The surface our binder covers lies toward the C-terminal end of the chaperone modulatory protein CbpM, from Saezia sanguinis. It is mostly helical, with loops at either end, and it mixes leucines and other nonpolar side chains with charged ones.

Here is the target: MNKTTVSATLISTTDPVNADDLAHLCGVQRDWVIRVVEVGILQPMQNTDISQWQFVSQDIARALEARRLEHLLNTNLDAVAMLMELSQEIRRLKSLLQTHGLPY

And here is the starting design, a two-helix minibinder of 67 residues: DDDEDDDELKREIRREIRRVERKIDILKELWKENGNPGFRDFALDLIKELNEALAPLRRALDDDEDD

The predicted pose of the binder on its target:
Amino acid sequence: MNKTTVSATLISTTDPVNADDLAHLCGVQRDWVIRVVEVGILQPMQNTDISQWQFVSQDIARALEARRLEHLLNTNLDAVAMLMELSQEIRRLKSLLQTHGLPY
Amino acid sequence: DDDEDDDELKREIRREIRRVERKIDILKELWKENGNPGFRDFALDLIKELNEALAPLRRALDDDEDD
């Protein structure tokens, strides 16, 4: 009963998706995917060309979160990128405290 | 006493505090520029959580200085 507590927050996939697939999943245009990469929300396993970009389930989850925040907060992707980075920073700080046995 | 591990921890803690403080300043600038109430509330909550996460790090530096 209790071993699945984290399954709702973890997404795993065996198949990477391309930029067009990601856009479809988020209900956006391909240009939106380009912008989330440009602002640093996603970092594809890229070399030079958008047609080569691959995204895994963690990237899909981040893209969906970025779209949700963009809509919910009625703001642009530059601001969303900063908010998401700061949210990650909070998790990083809590991990630092835990690693060194400090209360949080 | 030999506290080389503690010195490394303190340097890491100071580094993280400075990183977070710079990001809080940037977030405050974003807050000033954006009038959307949802964005402003989200940003203030995030600033609050970042400051709360910094508090134990700052305390850890104070405890080491007392020793």
């Amino acid at each position: 009963m209790n071993k699945t507590t984290v399954s709702a927050t973890l997404i795993s996939t065996t198949d990477p998706v391309n930029a067009d697939d990601l856009a479809h999943l988020c209900g956006v245009q391909r240009d939106w995917v380009i912008r989330v990469v440009e602002v640093g929300i996603l970092q594809p396993m890229q070399n030079t060309d958008i047609s080569q970009w691959q995204f895994v389930s963690q990237d899909i989850a981040r893209a969906l979160e970025a779209r949700r925040l963009e809509h919910l907060l009625n703001t642009n992707l530059d601001a969303v990128a900063m908010l998401m980075e700061l949210s990650q920073e909070i998790r990083r700080l809590k991990s630092l405290l835990q690693t060194h046995g400090l209360p949080y | 006493d030999d506290d080389e591990d503690d010195d490394e921890l303190k340097r890491e803690i100071r580094r993280e505090i400075r990183r977070v403080e710079r990001k809080i300043d940037i977030l405050k600038e974003l807050w000033k520029e954006n009038g959307n109430p949802g964005f402003r509330d989200f940003a203030l909550d995030l600033i609050k959580e970042l400051n709360e996460a910094l508090a134990p790090l700052r305390r850890a530096l104070d405890d080491d200085e007392d020793d």

Every structure and binding effect I describe is a computed prediction, not a measurement. Each variant makes one or more swaps in the binder and is compared with the parent sequence, meaning the best design so far. We begin with a parent that cannot be placed reliably on the target.

Take F42E, in the binder's second helix, which ranks about level with the parent sequence. An aromatic ring gives way to a negative charge, a big chemical change, but neither version has a dependable position on the target. We keep the phenylalanine.

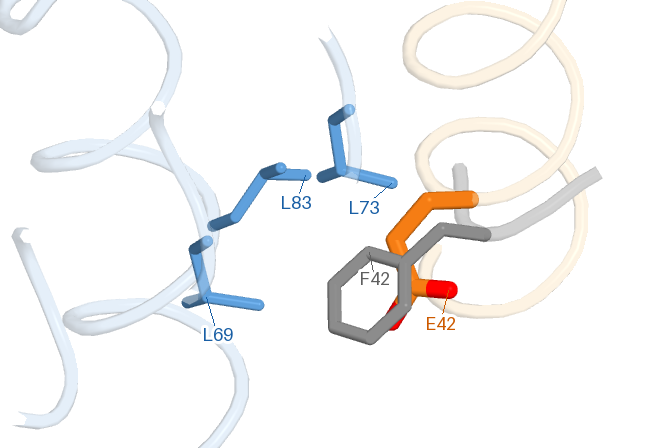
Binder swap F42E near target L69, L73 and L83, with the old side chain in gray, the new one in orange and target residues in blue. Each close-up shows one of several predicted models, with close polar atoms joined by dashes; the description keeps to bonds found in a majority of the models.

I26K/L46A ranks lower. It puts a charge in the first helix and trims a leucine in the second, so both helices lose hydrophobic character. The placement stays uncertain, and we can't divide the loss between the two swaps.

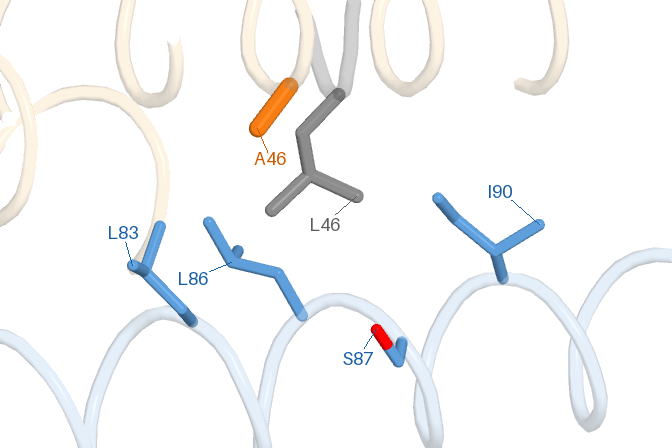
Binder swap L46A, with target L83, L86, S87 and I90.

With E12S, the ranking hardly moves. Serine removes a negative charge from the first helix and leaves a small polar side chain. That is not enough to settle the binder onto the target, and the parent stays.

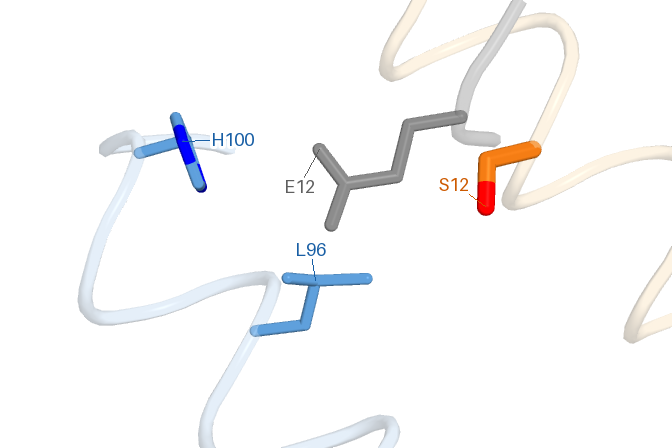
Binder swap E12S, with target L96 and H100.

E49Y scores below the parent sequence. Here a flexible, charged side chain in the second helix becomes a bulky aromatic one. Either the lost charge or the added size could matter, but we have no trustworthy contacts to tell us which.

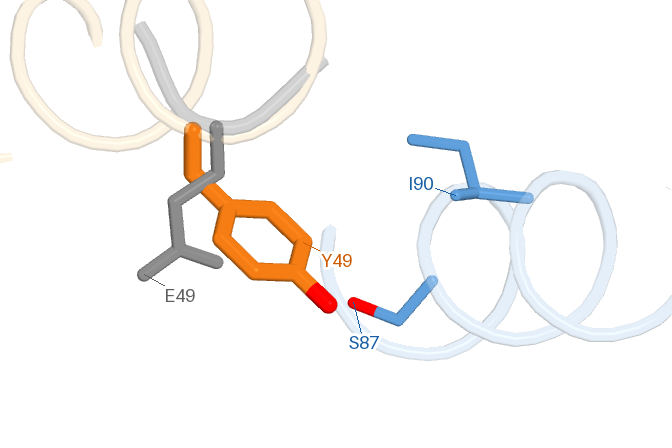
Binder swap E49Y near target S87 and I90, with the old binder laid onto the new pose.

Now E12F/F42L, which ranks much the same as the parent. The first helix gains a ring, while the second trades one for a leucine. The docking remains unresolved. Both swaps may be neutral, or they may cancel, and neither is kept.

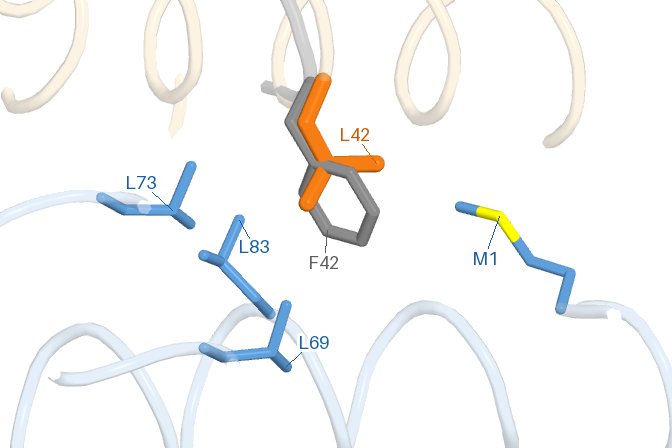
Binder swap F42L, with target M1, L69, L73 and L83.

V20R ranks worse. A compact, nonpolar valine in the first helix becomes a long, positively charged arginine. Such a charge is costly if it has to be buried, though that is only a guess while the binder's position is so unclear.

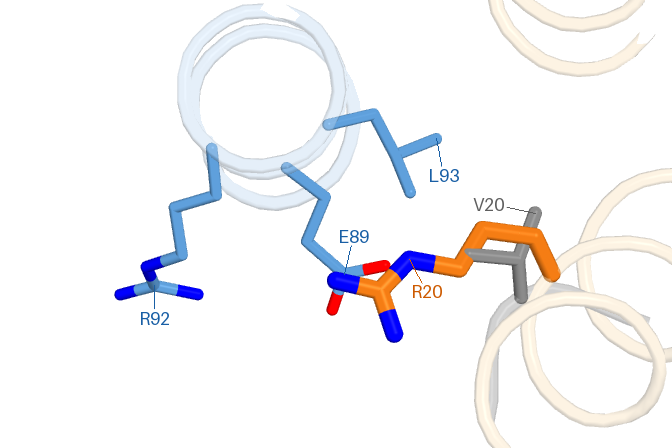
Binder swap V20R, with target E89, R92 and L93.

The pair E16Q/L46M leaves the ranking about where it is. Both swaps are conservative: glutamine keeps the shape of glutamate without its charge, and methionine is a more flexible nonpolar stand-in for leucine. No convincing complex emerges.

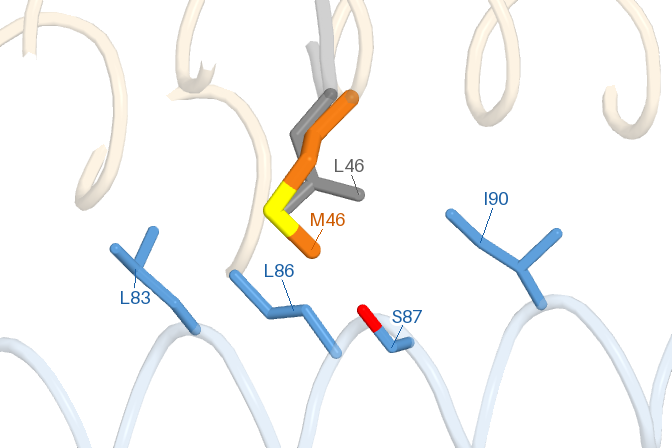
Binder swap L46M, with target L83, L86, S87 and I90.

R19Q scores about even with the parent sequence. This position in the first helix loses its positive charge but stays polar. We still can't say where the binder sits, so the result reveals little about the arginine, which stays.

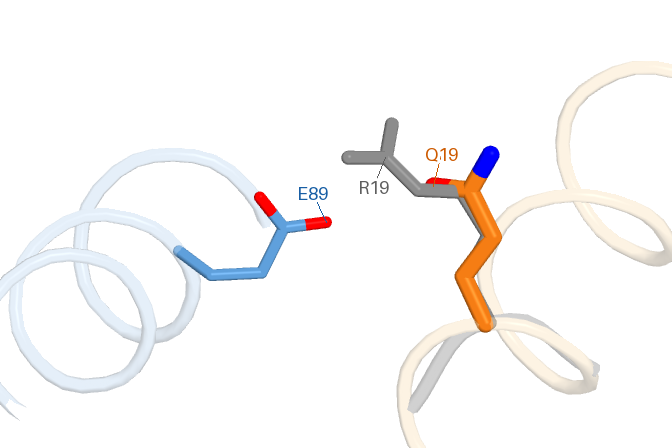
Binder swap R19Q near target E89, with the old binder laid onto the new pose.

For A53F, the ranking is lower. A methyl group in the second helix grows into a large, rigid ring. Crowding is a plausible reason, although there is no reliable model of the interface in which to check it.

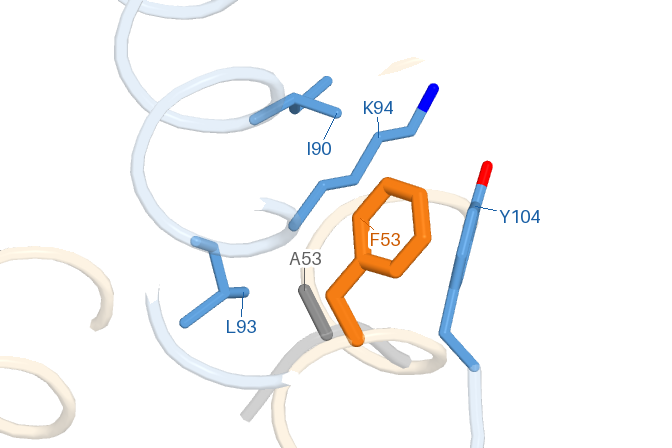
Binder swap A53F, with target I90, L93, K94 and Y104.

V20L/L50E comes in below the parent. It enlarges a nonpolar side chain in the first helix and replaces one in the second with an acid. The acid is the more drastic change, but the swaps come together and the arrangement stays uncertain, so neither can be singled out.

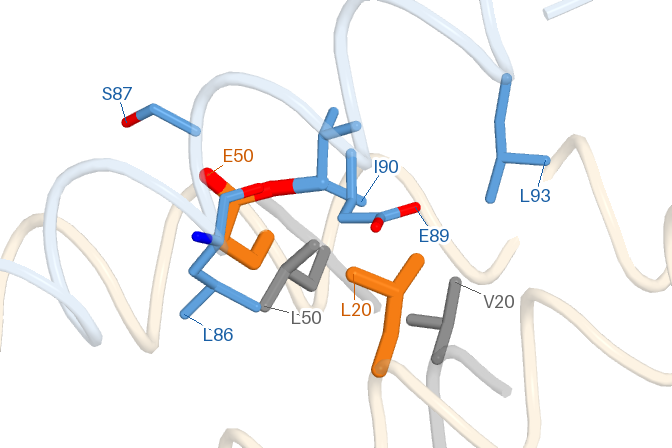
Binder swaps L50E and V20L, with target L86, S87, E89, I90 and L93.

F42V/L50I ranks worse than the parent sequence. Both positions in the second helix stay hydrophobic, but both become beta-branched, a shape that helices tend to like less, and position 42 also shrinks. Those are possible causes, with no dependable contacts to confirm them.

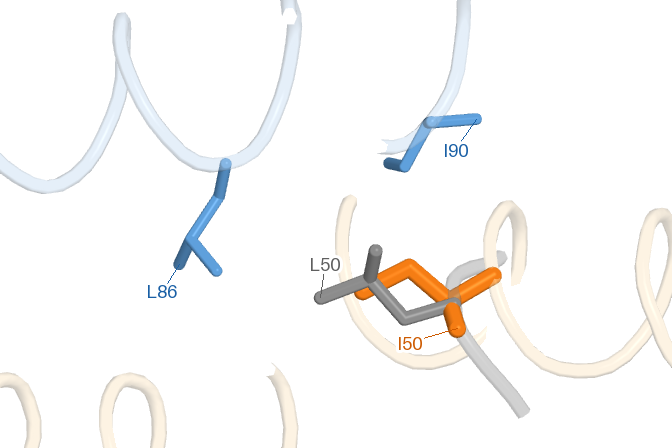
Binder swap L50I, with target L86 and I90.

Next is E12L, and it ranks far higher. The binder now takes up a well-defined position, with its new leucine against the target's L96. Think back to the other residues at position 12. Serine makes no difference, so removing the charge seems insufficient. Phenylalanine brings no gain either, although it comes paired with F42L. My inference is that a medium-sized aliphatic side chain suits this spot, covering a target leucine that glutamate would match poorly. This variant becomes the parent sequence.

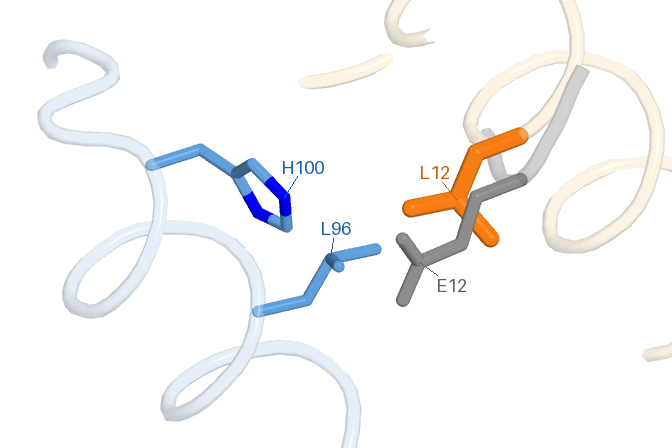
Binder swap E12L, with target L96 and H100.

L27A scores above that new parent. In the first helix, the leucine touches the target's L86, while the smaller alanine touches both L86 and M82. Elsewhere, the binder's N36 gains hydrogen bonds to the backbone of target L73 and N74. Binder F39 shifts from target T75 to A79, and binder K23 loses its contact with target L86.

So a smaller side chain reaches a new neighbor, which suggests that removing bulk lets this end of the binder settle closer. We carry A27 forward with L12.

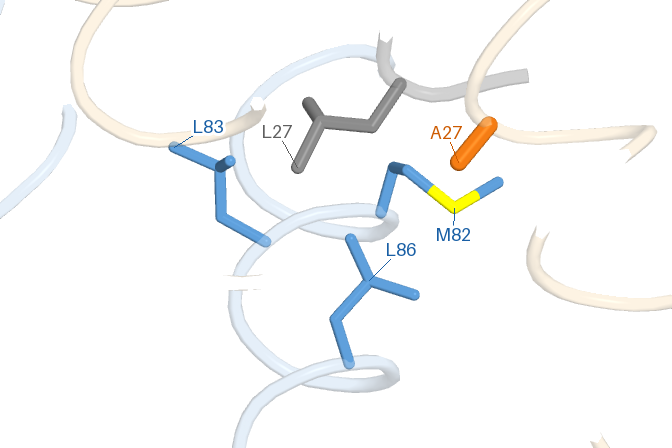
Binder swap L27A, with target M82, L83 and L86.

K23F ranks far lower. In the parent, this first-helix lysine lies along the target's E85 and E89 and forms salt bridges with both. Phenylalanine touches target L86 and E89, but it has no charge to offer the acids. Binder F39 regains target T75, while binder A27 loses target M82 and binder N36 loses its hydrogen bonds to the target backbone. It looks as though this acidic patch wants a positive partner, and a new hydrophobic contact doesn't make up for losing one.

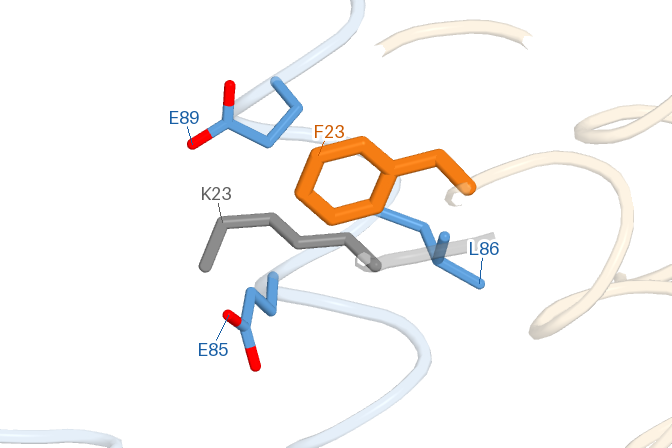
Binder swap K23F, with target E85, L86 and E89.

R19I/A27N scores far below the parent sequence. The binder's R19 has a salt bridge with target E89, despite sitting near the like charge of target R92, whereas isoleucine makes no lasting contact. At position 27, asparagine keeps target L86 but loses M82, and it brings a polar group to a nonpolar patch.

The changes spread along both helices. Binder F39 picks up target T75, but the binder's L12, L46 and P56 lose the target's H100, I90 and P103, respectively. Either swap could be behind this, and we discard both.

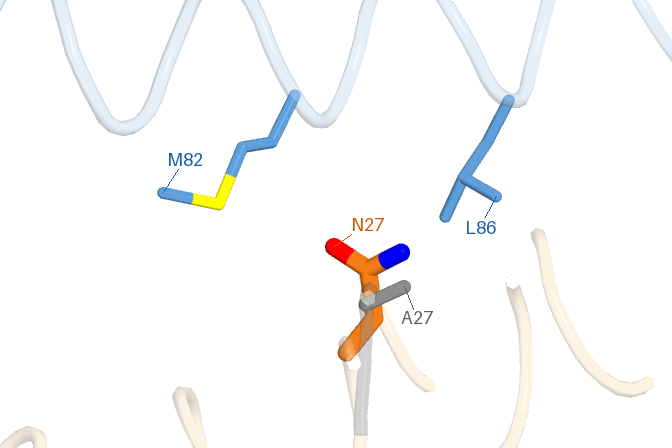
Binder swap A27N, with target M82 and L86.

With L30M/L54F, the design ranks far worse. In the parent, L30 in the first helix rests on the target's M82, and L54 in the second rests on the target's L93. After the swaps, the binder can no longer be placed with confidence. Both replacements are hydrophobic, so shape probably matters here, though we can't tell at which position.

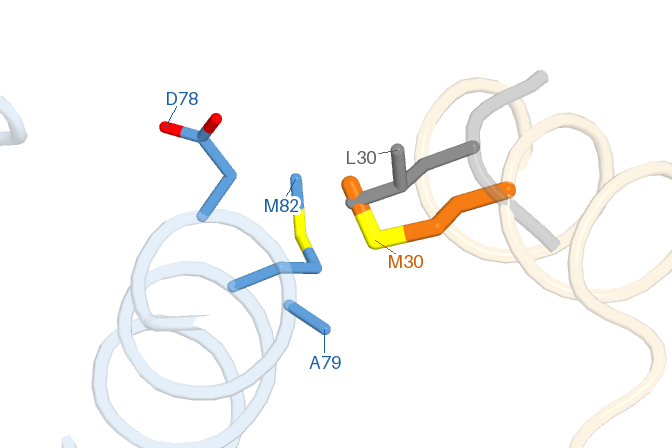
Binder swap L30M, with target D78, A79 and M82.

I26K, this time alone, ranks about the same as the parent. The isoleucine has no consistent contact with the target, and the longer lysine reaches the target's M82. That extra contact buys nothing we can see, so I26 stays. It is tempting to blame L46A for the earlier loss with I26K/L46A, but that comparison uses a different parent.

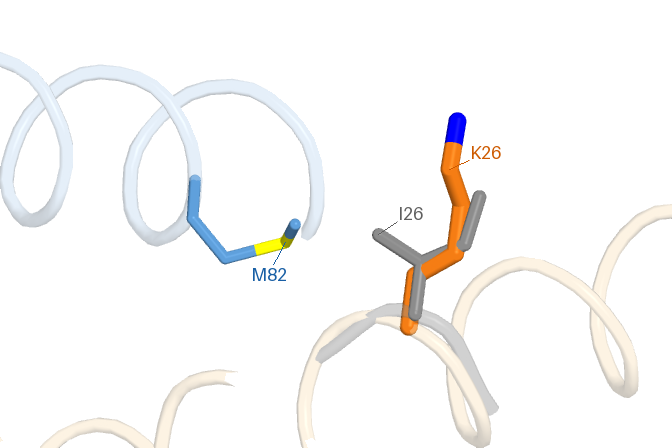
Binder swap I26K, with target M82.

E49Q makes little difference to the ranking. The glutamate lies against the target's I90 and forms a salt bridge with the target's K94. Glutamine keeps the I90 contact and gives up the bridge. Since tyrosine here ranks lower in the starting design, a slim, flexible side chain may matter more than the charge. We keep E49.

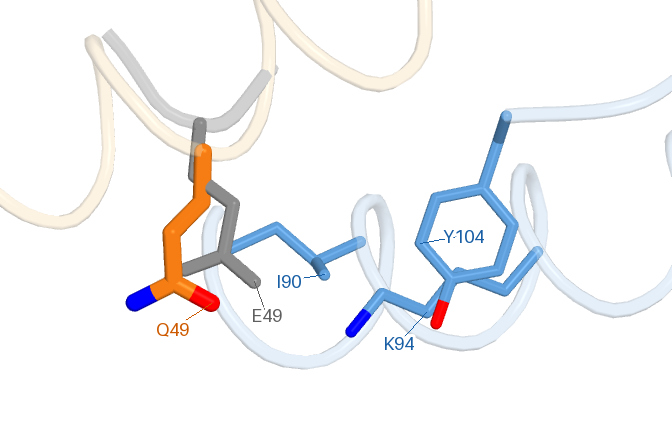
Binder swap E49Q, with target I90, K94 and Y104.

E52H/P56I, both in the second helix, ranks higher than the parent sequence. The glutamate only grazes the target's Y104, whereas histidine sits against it. The proline touches target L97, P103 and Y104, and isoleucine keeps L97 and Y104. A ring may suit the tyrosine better than an acid does, and replacing proline restores a backbone amide that can support the helix. Neither swap is tested alone, so they share the credit.

The first helix adjusts too. Binder R19 now lies against target E89 and R92, and binder K23 regains target L86. K23 keeps its salt bridge with target E85, but loses its packing there and its bridge with E89, while binder A27 loses target M82. We keep both swaps.

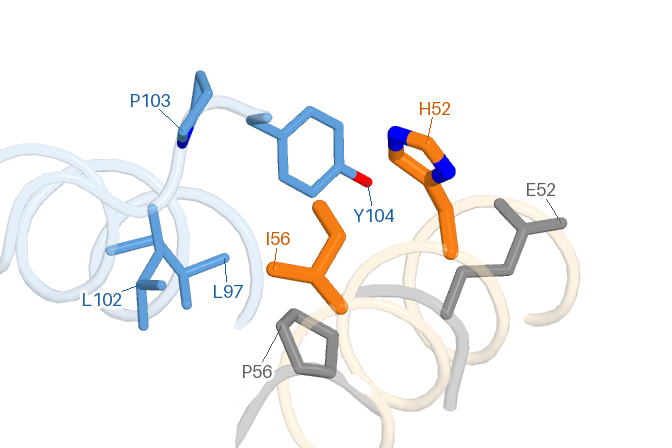
Binder swaps P56I and E52H, with target L97, L102, P103 and Y104.

That gives us the best design overall, E12L/L27A/E52H/P56I. It ranks far above the start, and its predicted interface is a confident one.

Here is its sequence: DDDEDDDELKRLIRREIRRVERKIDIAKELWKENGNPGFRDFALDLIKELNHALAILRRALDDDEDD

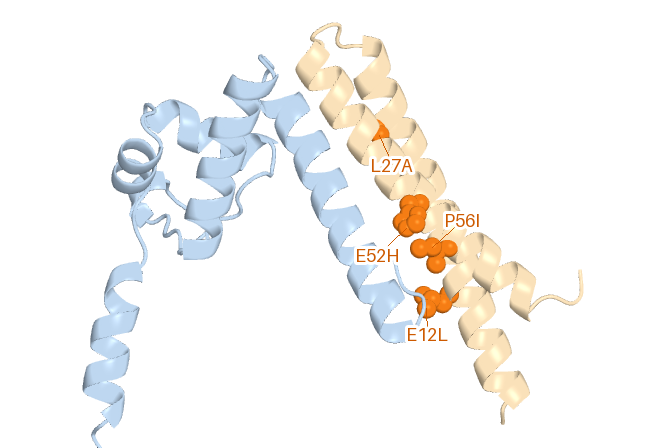
The whole final complex, with the target in pale blue, the binder in pale orange and the side chains that differ from the start as orange spheres.

So what does this target want? The predictions favor broad nonpolar coverage. From the binder's second helix, F39 and F42 cover target L73 and L83, L46 and L50 meet target I90, and A53 sits on target L93. Farther along, I56 and L57 meet target L97, and H52 lies against target Y104. From the first helix, V20 meets target L93 and L30 meets target M82. Binder position 12 favors leucine, which rests on target H100 in the final model, and position 27 favors a small alanine.

The predictions also favor positive charge facing the target's E85 and E89. The clearest case is binder K23, with binder R19 alongside it. Binder E16 and E49 pair with target R92 and K94, although E49 can give up its charge at little predicted cost.

As for what to avoid, the predictions disfavor phenylalanine at binder position 23 and, with less structural evidence, arginine at 20, tyrosine at 49 and phenylalanine at 53. They also disfavor the pairs R19I/A27N and L30M/L54F, along with the early pairs that put alanine at 46 or replace L50. What they favor is nonpolar side chains sized to fit the target's leucine-rich surface, with a lysine kept beside its acidic patch.